# A minibinder against a probable molybdenum cofactor guanylyltransferase

The surface covered by the binder consists of a helix and an adjacent strand, which offer nonpolar side chains bordered by acidic and basic ones. It belongs to a probable molybdenum cofactor guanylyltransferase from unclassified Acidobacteriota, and the sequence used may represent a single domain.

Target: MADSCSAAILAGGAATRFGGRDKSALTIGGRTILERQIEVLSLVADEVLVVREDLVPGCGPLGGLHTALTRARGRAVFVVACDMPYVEAPLVRHLVDLSRDADIVVPCTEDGYHPLCAVYSRACLDAVSRRLAERRLKMTDLFSDVRVRVVRAREIDAFGDRHRLLANVNTPADYAGLEALQGHKL

Starting binder: DEREELKELIRAIFRFFRTRRSGGRFARRIRRAMRSLRRLTIDDDDVDEETLRAILRVALRLLEAFLASQ

Folding the sequences together gives this model.
Amino acid sequence: MADSCSAAILAGGAATRFGGRDKSALTIGGRTILERQIEVLSLVADEVLVVREDLVPGCGPLGGLHTALTRARGRAVFVVACDMPYVEAPLVRHLVDLSRDADIVVPCTEDGYHPLCAVYSRACLDAVSRRLAERRLKMTDLFSDVRVRVVRAREIDAFGDRHRLLANVNTPADYAGLEALQGHKL
Amino acid sequence: DEREELKELIRAIFRFFRTRRSGGRFARRIRRAMRSLRRLTIDDDDVDEETLRAILRVALRLLEAFLASQ
């Protein structure tokens, strides 16, 4: 258990459907976002979960996190939103390595915190459960309950273009824009 | 049942890896990934068809990479 890691893709609730179309049908180069995420995560985690339904429904992303932490077998759980197709294994591995010394490892850039691209230790489960029971559902409020390691933009840049790595993609136009940015890096 | 057909195909790929032992860091990474995919397939009776199709495509890509490394 000491170095075991689970990964969880949060693919349930209104957020995955209410952005218009079913995000699972969106493809990049013939591959769905789900396929890309499963491939990346299987290379770095001992277990991958796809969370479609929350154990405690109607609680937004915190409900998804609760479900992931409840079902995961690993000491640390990397949690990613289902609309982030470009997260890469080296970044995930880095976040997981940092989680040995923290309860949450979370990126924070000019766009703010990315709590759905972050590592949570199983020690977070009690705090998450308590907040669910109290209907205090804001994800970043959890940070005051536990030890948090914030991963800054400069650290993320070591693994690639942070705007691509942390991109939320919901439409084919979003894909086209990100592919153009990758070409500019050349 | 489409789901059961997908599960059967995925299990066939897992059986291939269960009986083969090759050294090297690359082969070990692929086998580790396959174990992770097996847990996703076998431990969730409610796994949907979309997820199974994604798992199958990933498993096939890993199989291709493994065979190319031989």
């Amino acid at each position: 258990m000491a170095d075991s890691c689970s990964a969880a893709i949060l693919a349930g609730g209104a957020a995955t459907r209410f952005g218009g179309r079913d995000k699972s049908a969106l493809t990049i180069g013939g591959r769905t976002i789900l396929e890309r995420q499963i491939e990346v995560l299987s290379l770095v985690a001992d277990e991958v979960l796809v969370v479609r339904e929350d154990l405690v429904p109607g609680c937004g992303p915190l409900g998804g996190l609760h479900t992931a932490l409840t079902r995961a077998r690993g000491r640390a759980v990397f949690v990613v939103a289902c609309d982030m197709p470009y997260v890469e294994a080296p970044l995930v591995r880095h976040l997981v390595d940092l989680s040995r010394d923290a309860d949450i490892v979370v990126p924070c850039t000019e766009d703010g915190y990315h709590p759905l691209c972050a590592v949570y230790s199983r020690a977070c489960l009690d705090a998450v459960s308590r907040r669910l029971a109290e209907r205090r559902l804001k994800m970043t409020d959890l940070f005051s309950d536990v030890r948090v390691r914030v991963v800054r933009a400069r650290e993320i840049d070591a693994f690639g273009d942070r705007h691509r790595l942390l991109a939320n993609v919901n439409t084919p136009a979003d894909y086209a824009g990100l592919e153009a940015l990758q070409g500019h890096k050349l | 049942d489409e789901r059961e057909e997908l599960k059967e195909l995925i299990r066939a790929i897992f059986r291939f890896f269960r009986t083969r032992r090759s050294g090297g860091r690359f082969a070990r990474r692929i086998r580790r990934a396959m174990r992770s995919l097996r847990r996703l397939t076998i431990d969730d009776d409610d796994v949907d068809e979309e997820t199974l199709r994604a798992i199958l495509r990933v498993a096939l890509r890993l199989l291709e990479a493994f065979l190319a490394s031989q």

The 70-residue binder meets this surface with its second and third helices and the loop between them. Helix 2 lies along target Ser42, Asp46 and Val48, while helix 3 covers the target helix from Leu34 to Glu39. All structures and changes in binding described here are computed predictions, not measurements. Every candidate carries mutations in the binder, made on the running best and judged against it.

## Helix 3 and the surface around target Leu34

E50M+A54G ranks far lower than the starting design and yields no reliable model of the complex. In helix 3, Glu50 forms a salt bridge with target Arg52 and a hydrogen bond with Ser24, while Ala54 rests against target Leu34 and Glu35. Methionine cannot form that bridge, and glycine removes a methyl group and tends to loosen helices, so either could be responsible.

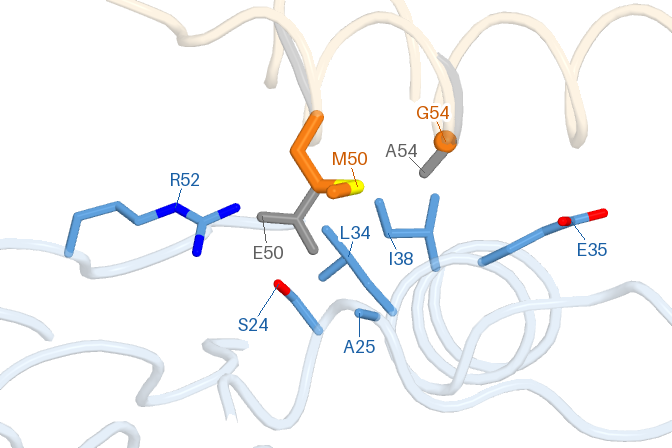
E50M+A54G overlaid on the earlier pose near target Leu34, Glu35 and Arg52, with old side chains gray, new ones orange and target residues blue. Only one of the repeated predictions is pictured each time, with dashes for its possible hydrogen bonds; only those that persist from model to model count as bonds in the text.

T51E+A54S is a much poorer predicted binder, again without a dependable pose. Thr51, also in helix 3, touches target Val50 and hydrogen bonds to Arg52. Glutamate might pair with that arginine, but it brings charge beside the valine, just as serine brings a hydroxyl beside target Leu34.

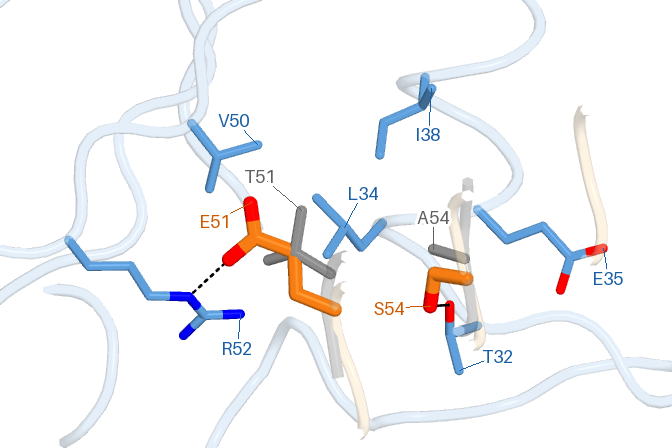
T51E+A54S with target Leu34, Glu35, Val50 and Arg52.

With A54K alone, predicted affinity is far lower and the binder's placement becomes uncertain. Although lysine could in principle pair with target Glu35, the alanine's position against Leu34 and Glu35 probably leaves no room for a long, charged chain.

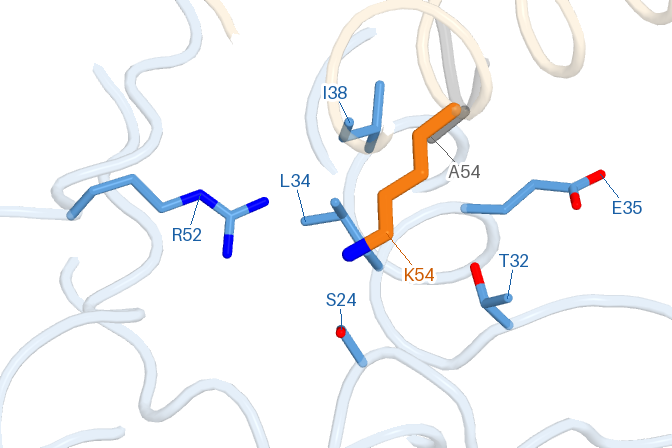
A54K superimposed on the earlier pose, beside target Leu34 and Glu35.

M34I+E50N ranks higher and becomes the running best. Binder position 34, in helix 2, has no consistent target contact with either side chain. Asn50 gives up the glutamate's bonds to target Arg52 and Ser24 and only grazes Ala25 and Leu34, but it also removes a negative charge near target Asp22. Meanwhile binder Ser36 shifts, gaining a backbone-to-backbone hydrogen bond with target Val48. Charge relief or a reseated helix 2 may explain the gain, and neither mutation can be credited alone.

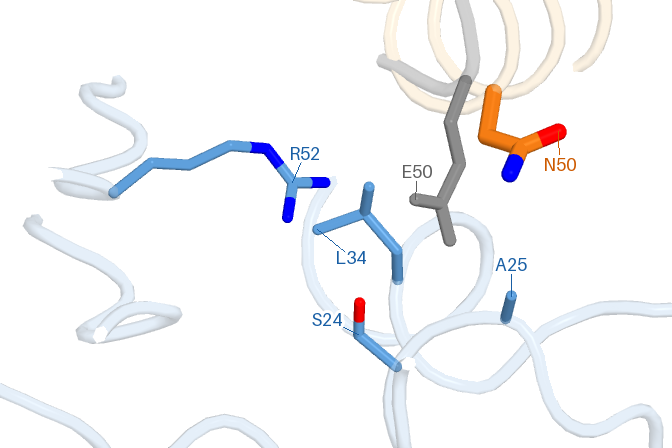
E50N among target Ser24, Ala25, Leu34 and Arg52.

## The connecting loop and its flanking helices

R35A+D48Y lowers predicted affinity sharply, and no convincing complex emerges. Arg35 in helix 2 only brushes target Asp46, whereas Asp48 in the loop forms a salt bridge with target Arg52. With Glu50 already replaced, losing this acid may be costly, although the mutations are not separated.

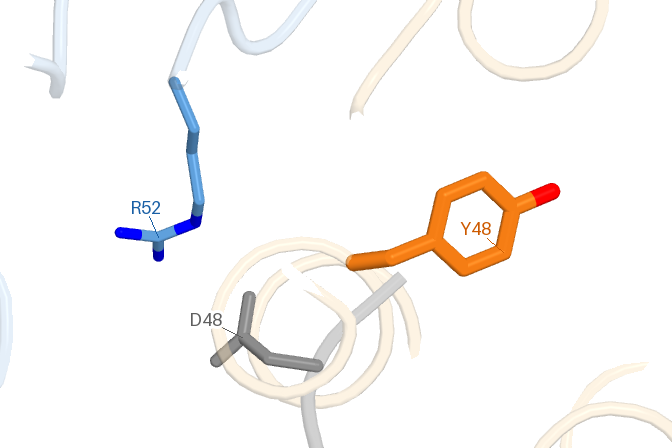
D48Y laid over the earlier pose, next to target Arg52.

A54G+I55L ranks well below the running best and cannot be placed reliably. Ile55 in helix 3 has only marginal contact with target Ile38, and leucine keeps its nonpolar character. Removing the Ala54 methyl from target Leu34 and Glu35 is the likelier cause, though this remains an inference.

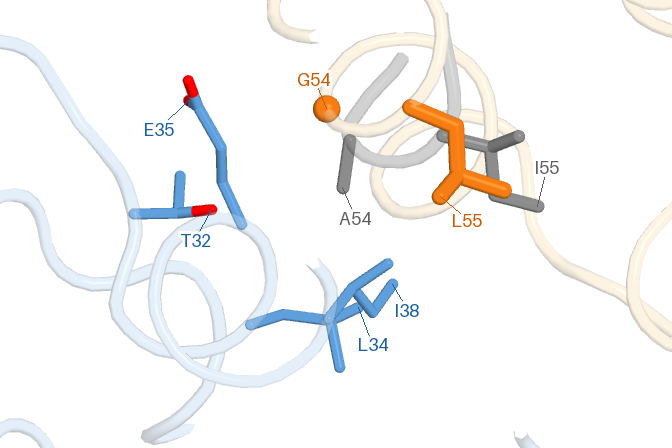
A54G+I55L overlaid on the earlier pose, facing target Leu34, Glu35 and Ile38.

V58N makes a far poorer predicted binder, with no trustworthy pose. One helical turn beyond Ala54, Val58 fits against target Glu35, Ile38 and Glu39. Asparagine is similar in size but polar, which suggests that this site needs a nonpolar surface to cover the isoleucine and the glutamates' carbon chains.

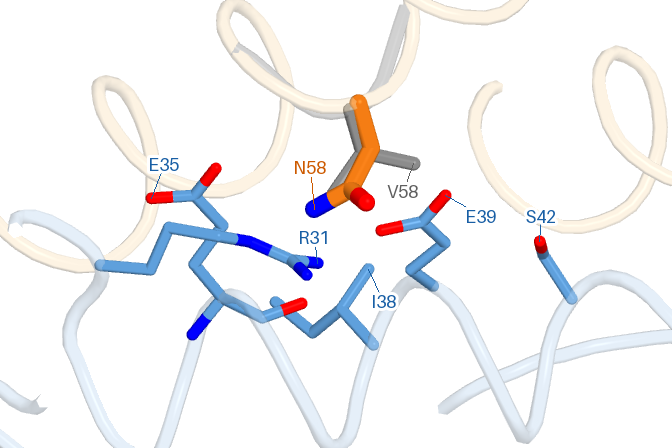
V58N superimposed on the earlier pose, with target Glu35, Ile38 and Glu39.

## Helix 2 and the target strand

For T19R+L40I, predicted affinity is higher, and both mutations are carried forward. Position 19 in helix 1 makes no lasting target contact before or after. In helix 2, Leu40 spans target Val48, Leu49 and Val50, whereas Ile40 retains only Val48. The contacts do not explain the improvement.

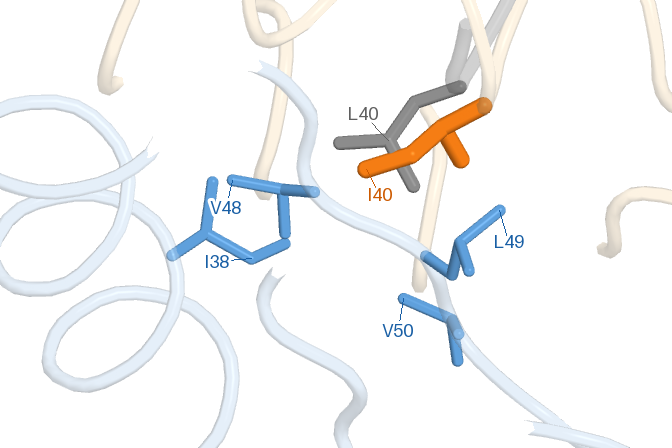
L40I against target Val48, Leu49 and Val50.

R29E+S36G ranks far lower. Both sites lie in helix 2. Glu29 removes an apparent repulsion between Arg29 and target Arg93 but finds no stable partner. Gly36 keeps the backbone hydrogen bond to target Val48 while losing the serine's contacts with Asp46 and Glu47. Elsewhere, binder Arg39 stops resting on target Arg73, and binder Asp48 approaches the like charge of target Asp22. Lost packing and a more flexible helix are plausible causes, but the charge reversal may contribute.

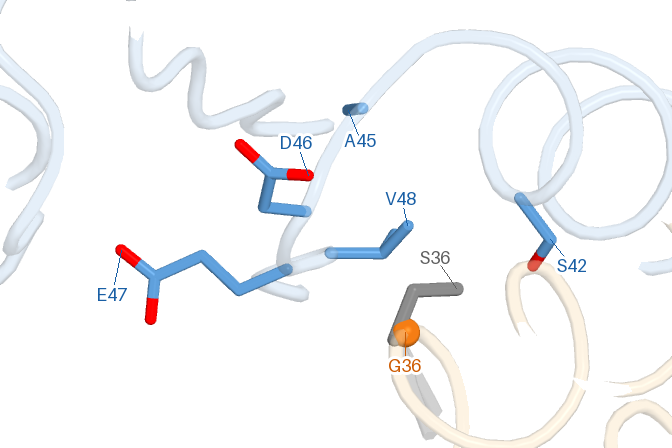
S36G beside target Asp46, Glu47 and Val48.

A33Y is a substantially poorer predicted binder. Tyr33 in helix 2 still touches target Ser42, as the alanine does, but other contacts open up. Binder Ser36 moves from target Asp46 to Ser42, binder Leu37 leaves Ser42, and binder Val58 leaves target Ile38. The bulky ring appears to wedge the surfaces apart.

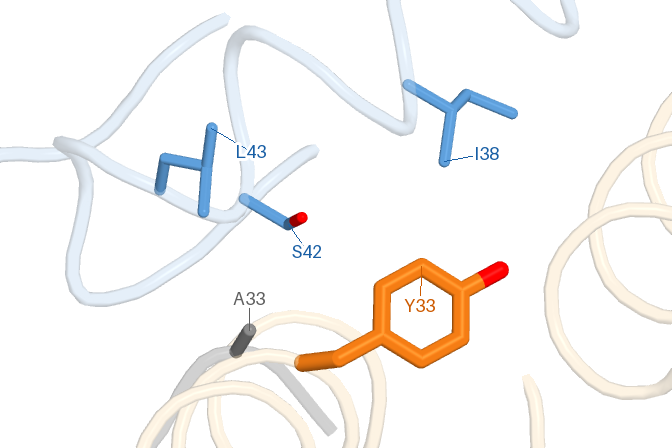
A33Y near target Ile38, Ser42 and Leu43.

With S36N+D48Y, predicted affinity is much lower and the binding position is unresolved. Asparagine places a larger polar group where Ser36 nestles against target Asp46 and Glu47, and tyrosine removes the loop's salt bridge to target Arg52. D48Y recurs from another low-ranking pair, which casts suspicion on it without clearing Asn36.

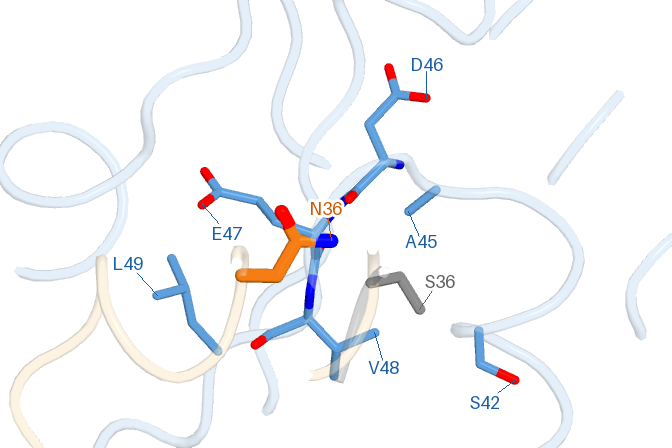
S36N laid over the earlier pose, along target Asp46, Glu47 and Val48.

## Both helices around target Ile38 and Ser42

S36H+V58N ranks much lower and gives no credible docked structure. Histidine may crowd the close approach of Ser36 to target Asp46, Glu47 and Val48. However, V58N is already severely damaging by itself, so this candidate says little about histidine.

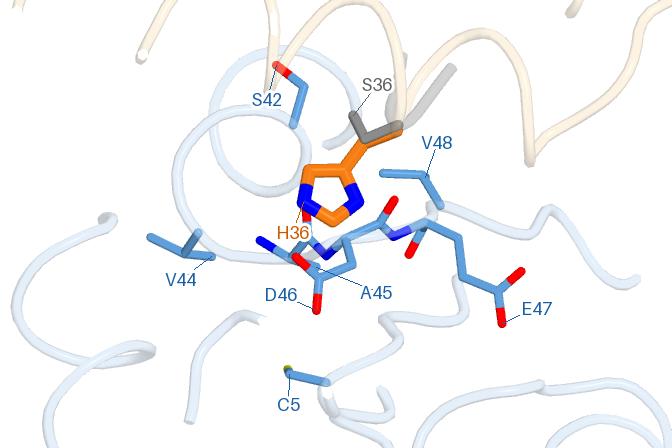
S36H overlaid on the earlier pose, near target Ser42, Asp46, Glu47 and Val48.

A54I+R61Q is a far poorer predicted binder, and its pose is uncertain. Isoleucine keeps position 54 nonpolar but adds bulk against target Leu34 and Glu35. Farther along helix 3, glutamine cannot reproduce the salt bridge from Arg61 to target Glu39, although it removes a like charge near target Arg31. Crowding, the lost bridge or both could account for the result.

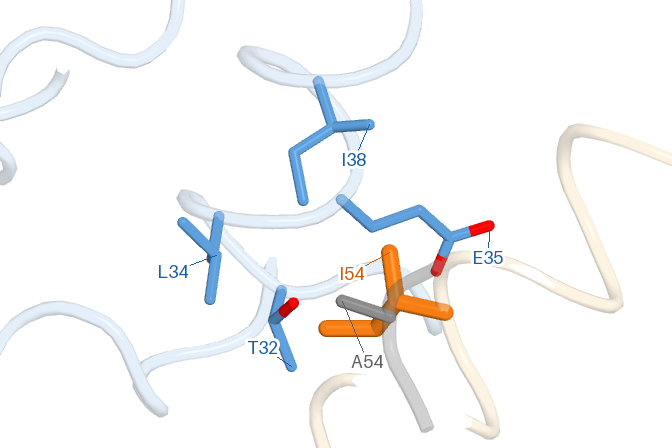
A54I facing target Leu34, Glu35 and Ile38.

L37F+A54S brings predicted affinity far lower, with no well-defined complex. Leu37 in helix 2 lies against target Ser42, where a rigid phenyl ring may fit badly. Serine again adds polarity beside target Leu34. Every candidate that alters Ala54 fares badly, consistent with a tight nonpolar site, though only lysine is tested alone.

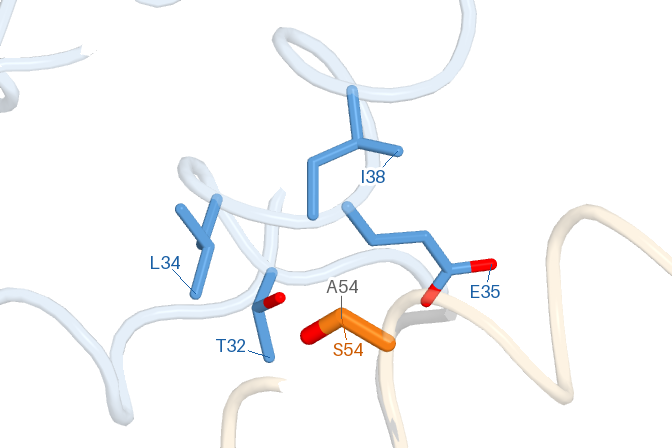
A54S with target Leu34, Glu35 and Ile38.

S36V ranks higher and takes over as the running best. Val36 keeps the serine's contacts with target Asp46 and Glu47 and adds packing against Ser42 and Val48, while the backbone hydrogen bond to Val48 disappears. Binder Arg61 settles against target Glu39, and binder Arg39 loses its interactions with target Glu47, Leu49 and Arg71. A compact nonpolar side chain apparently fills this space well enough to outweigh the lost polar bonds.

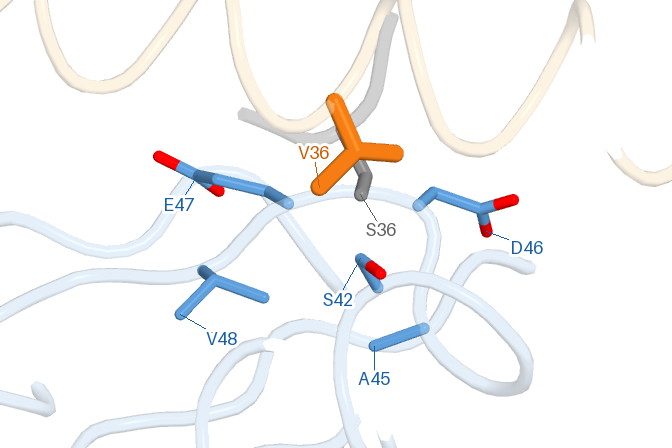
S36V among target Ser42, Asp46, Glu47 and Val48.

I40L leaves predicted affinity essentially unchanged, so Ile40 stays. The restored leucine reaches target Ile38 and Val50 as well as Val48, yet the broader contact brings no clear benefit. Either side chain seems acceptable. This hints that T19R contributes to the earlier gain, although position 36 has changed in between.

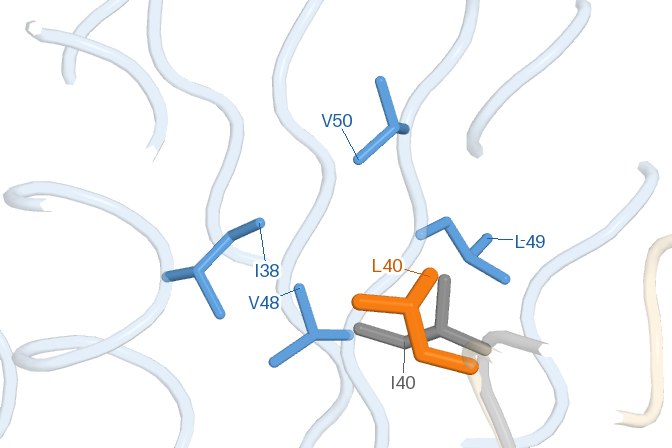
I40L beside target Ile38, Val48 and Val50.

L37V is a poorer predicted binder and is not retained. Leu37 presses against target Ser42, whereas the shorter valine only skims Ser42 and Ile38. Binder Ile40 gains contact with target Ile38, evidently without making up the difference. Leucine's reach, and perhaps its stronger preference for helices, seem to suit this position.

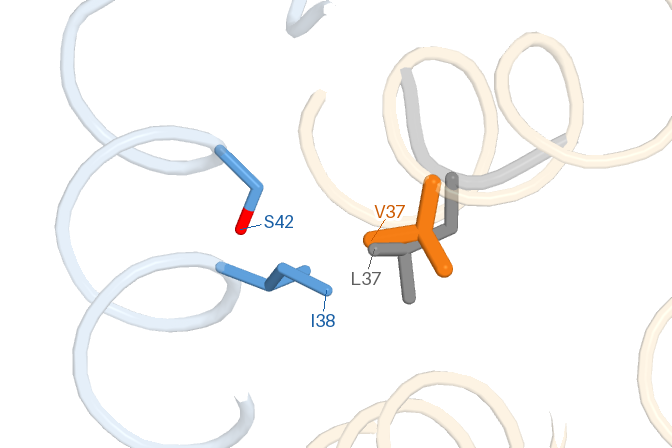
L37V near target Ile38 and Ser42.

## The assembled interface

The best design combines T19R+M34I+S36V+L40I+E50N. It ranks far higher than the starting binder, and its interface is predicted with confidence.

Final binder: DEREELKELIRAIFRFFRRRRSGGRFARRIRRAIRVLRRITIDDDDVDENTLRAILRVALRLLEAFLASQ

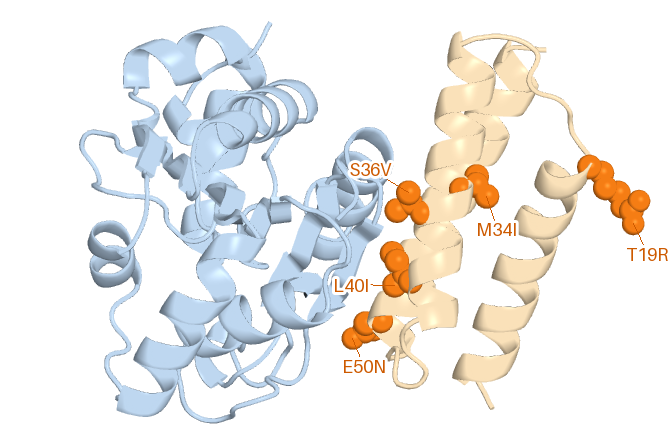
The whole final complex, with the target pale blue, the binder pale orange and side chains that differ from the start as orange spheres.

## What this surface asks of a binder

The predictions favor closely fitted nonpolar side chains at the center. On binder helix 3, Ala54 sits against target Leu34 and Glu35, and Val58 covers target Ile38. On helix 2, they favor a small residue at 33 and leucine at 37, both against target Ser42, with valine at 36 reaching the start of the target strand. Position 40 accepts isoleucine or leucine over target Val48.

Polar contacts surround this center. Binder Asp48 and Thr51 engage target Arg52, and binder Arg61 pairs with target Glu39. All seem worth keeping, though they are altered only alongside other mutations. The salt bridges from binder Arg32 to target Asp46 and from binder Asp43 to target Arg73 persist but are untested. Position 50 appears not to need an acid.

The clearest predicted liabilities are a bulky ring at binder position 33, a long charged chain at 54, a polar amide at 58 and a shorter side chain at 37. Evidence from paired mutations also cautions against other replacements of Ala54 and against glycine at 36.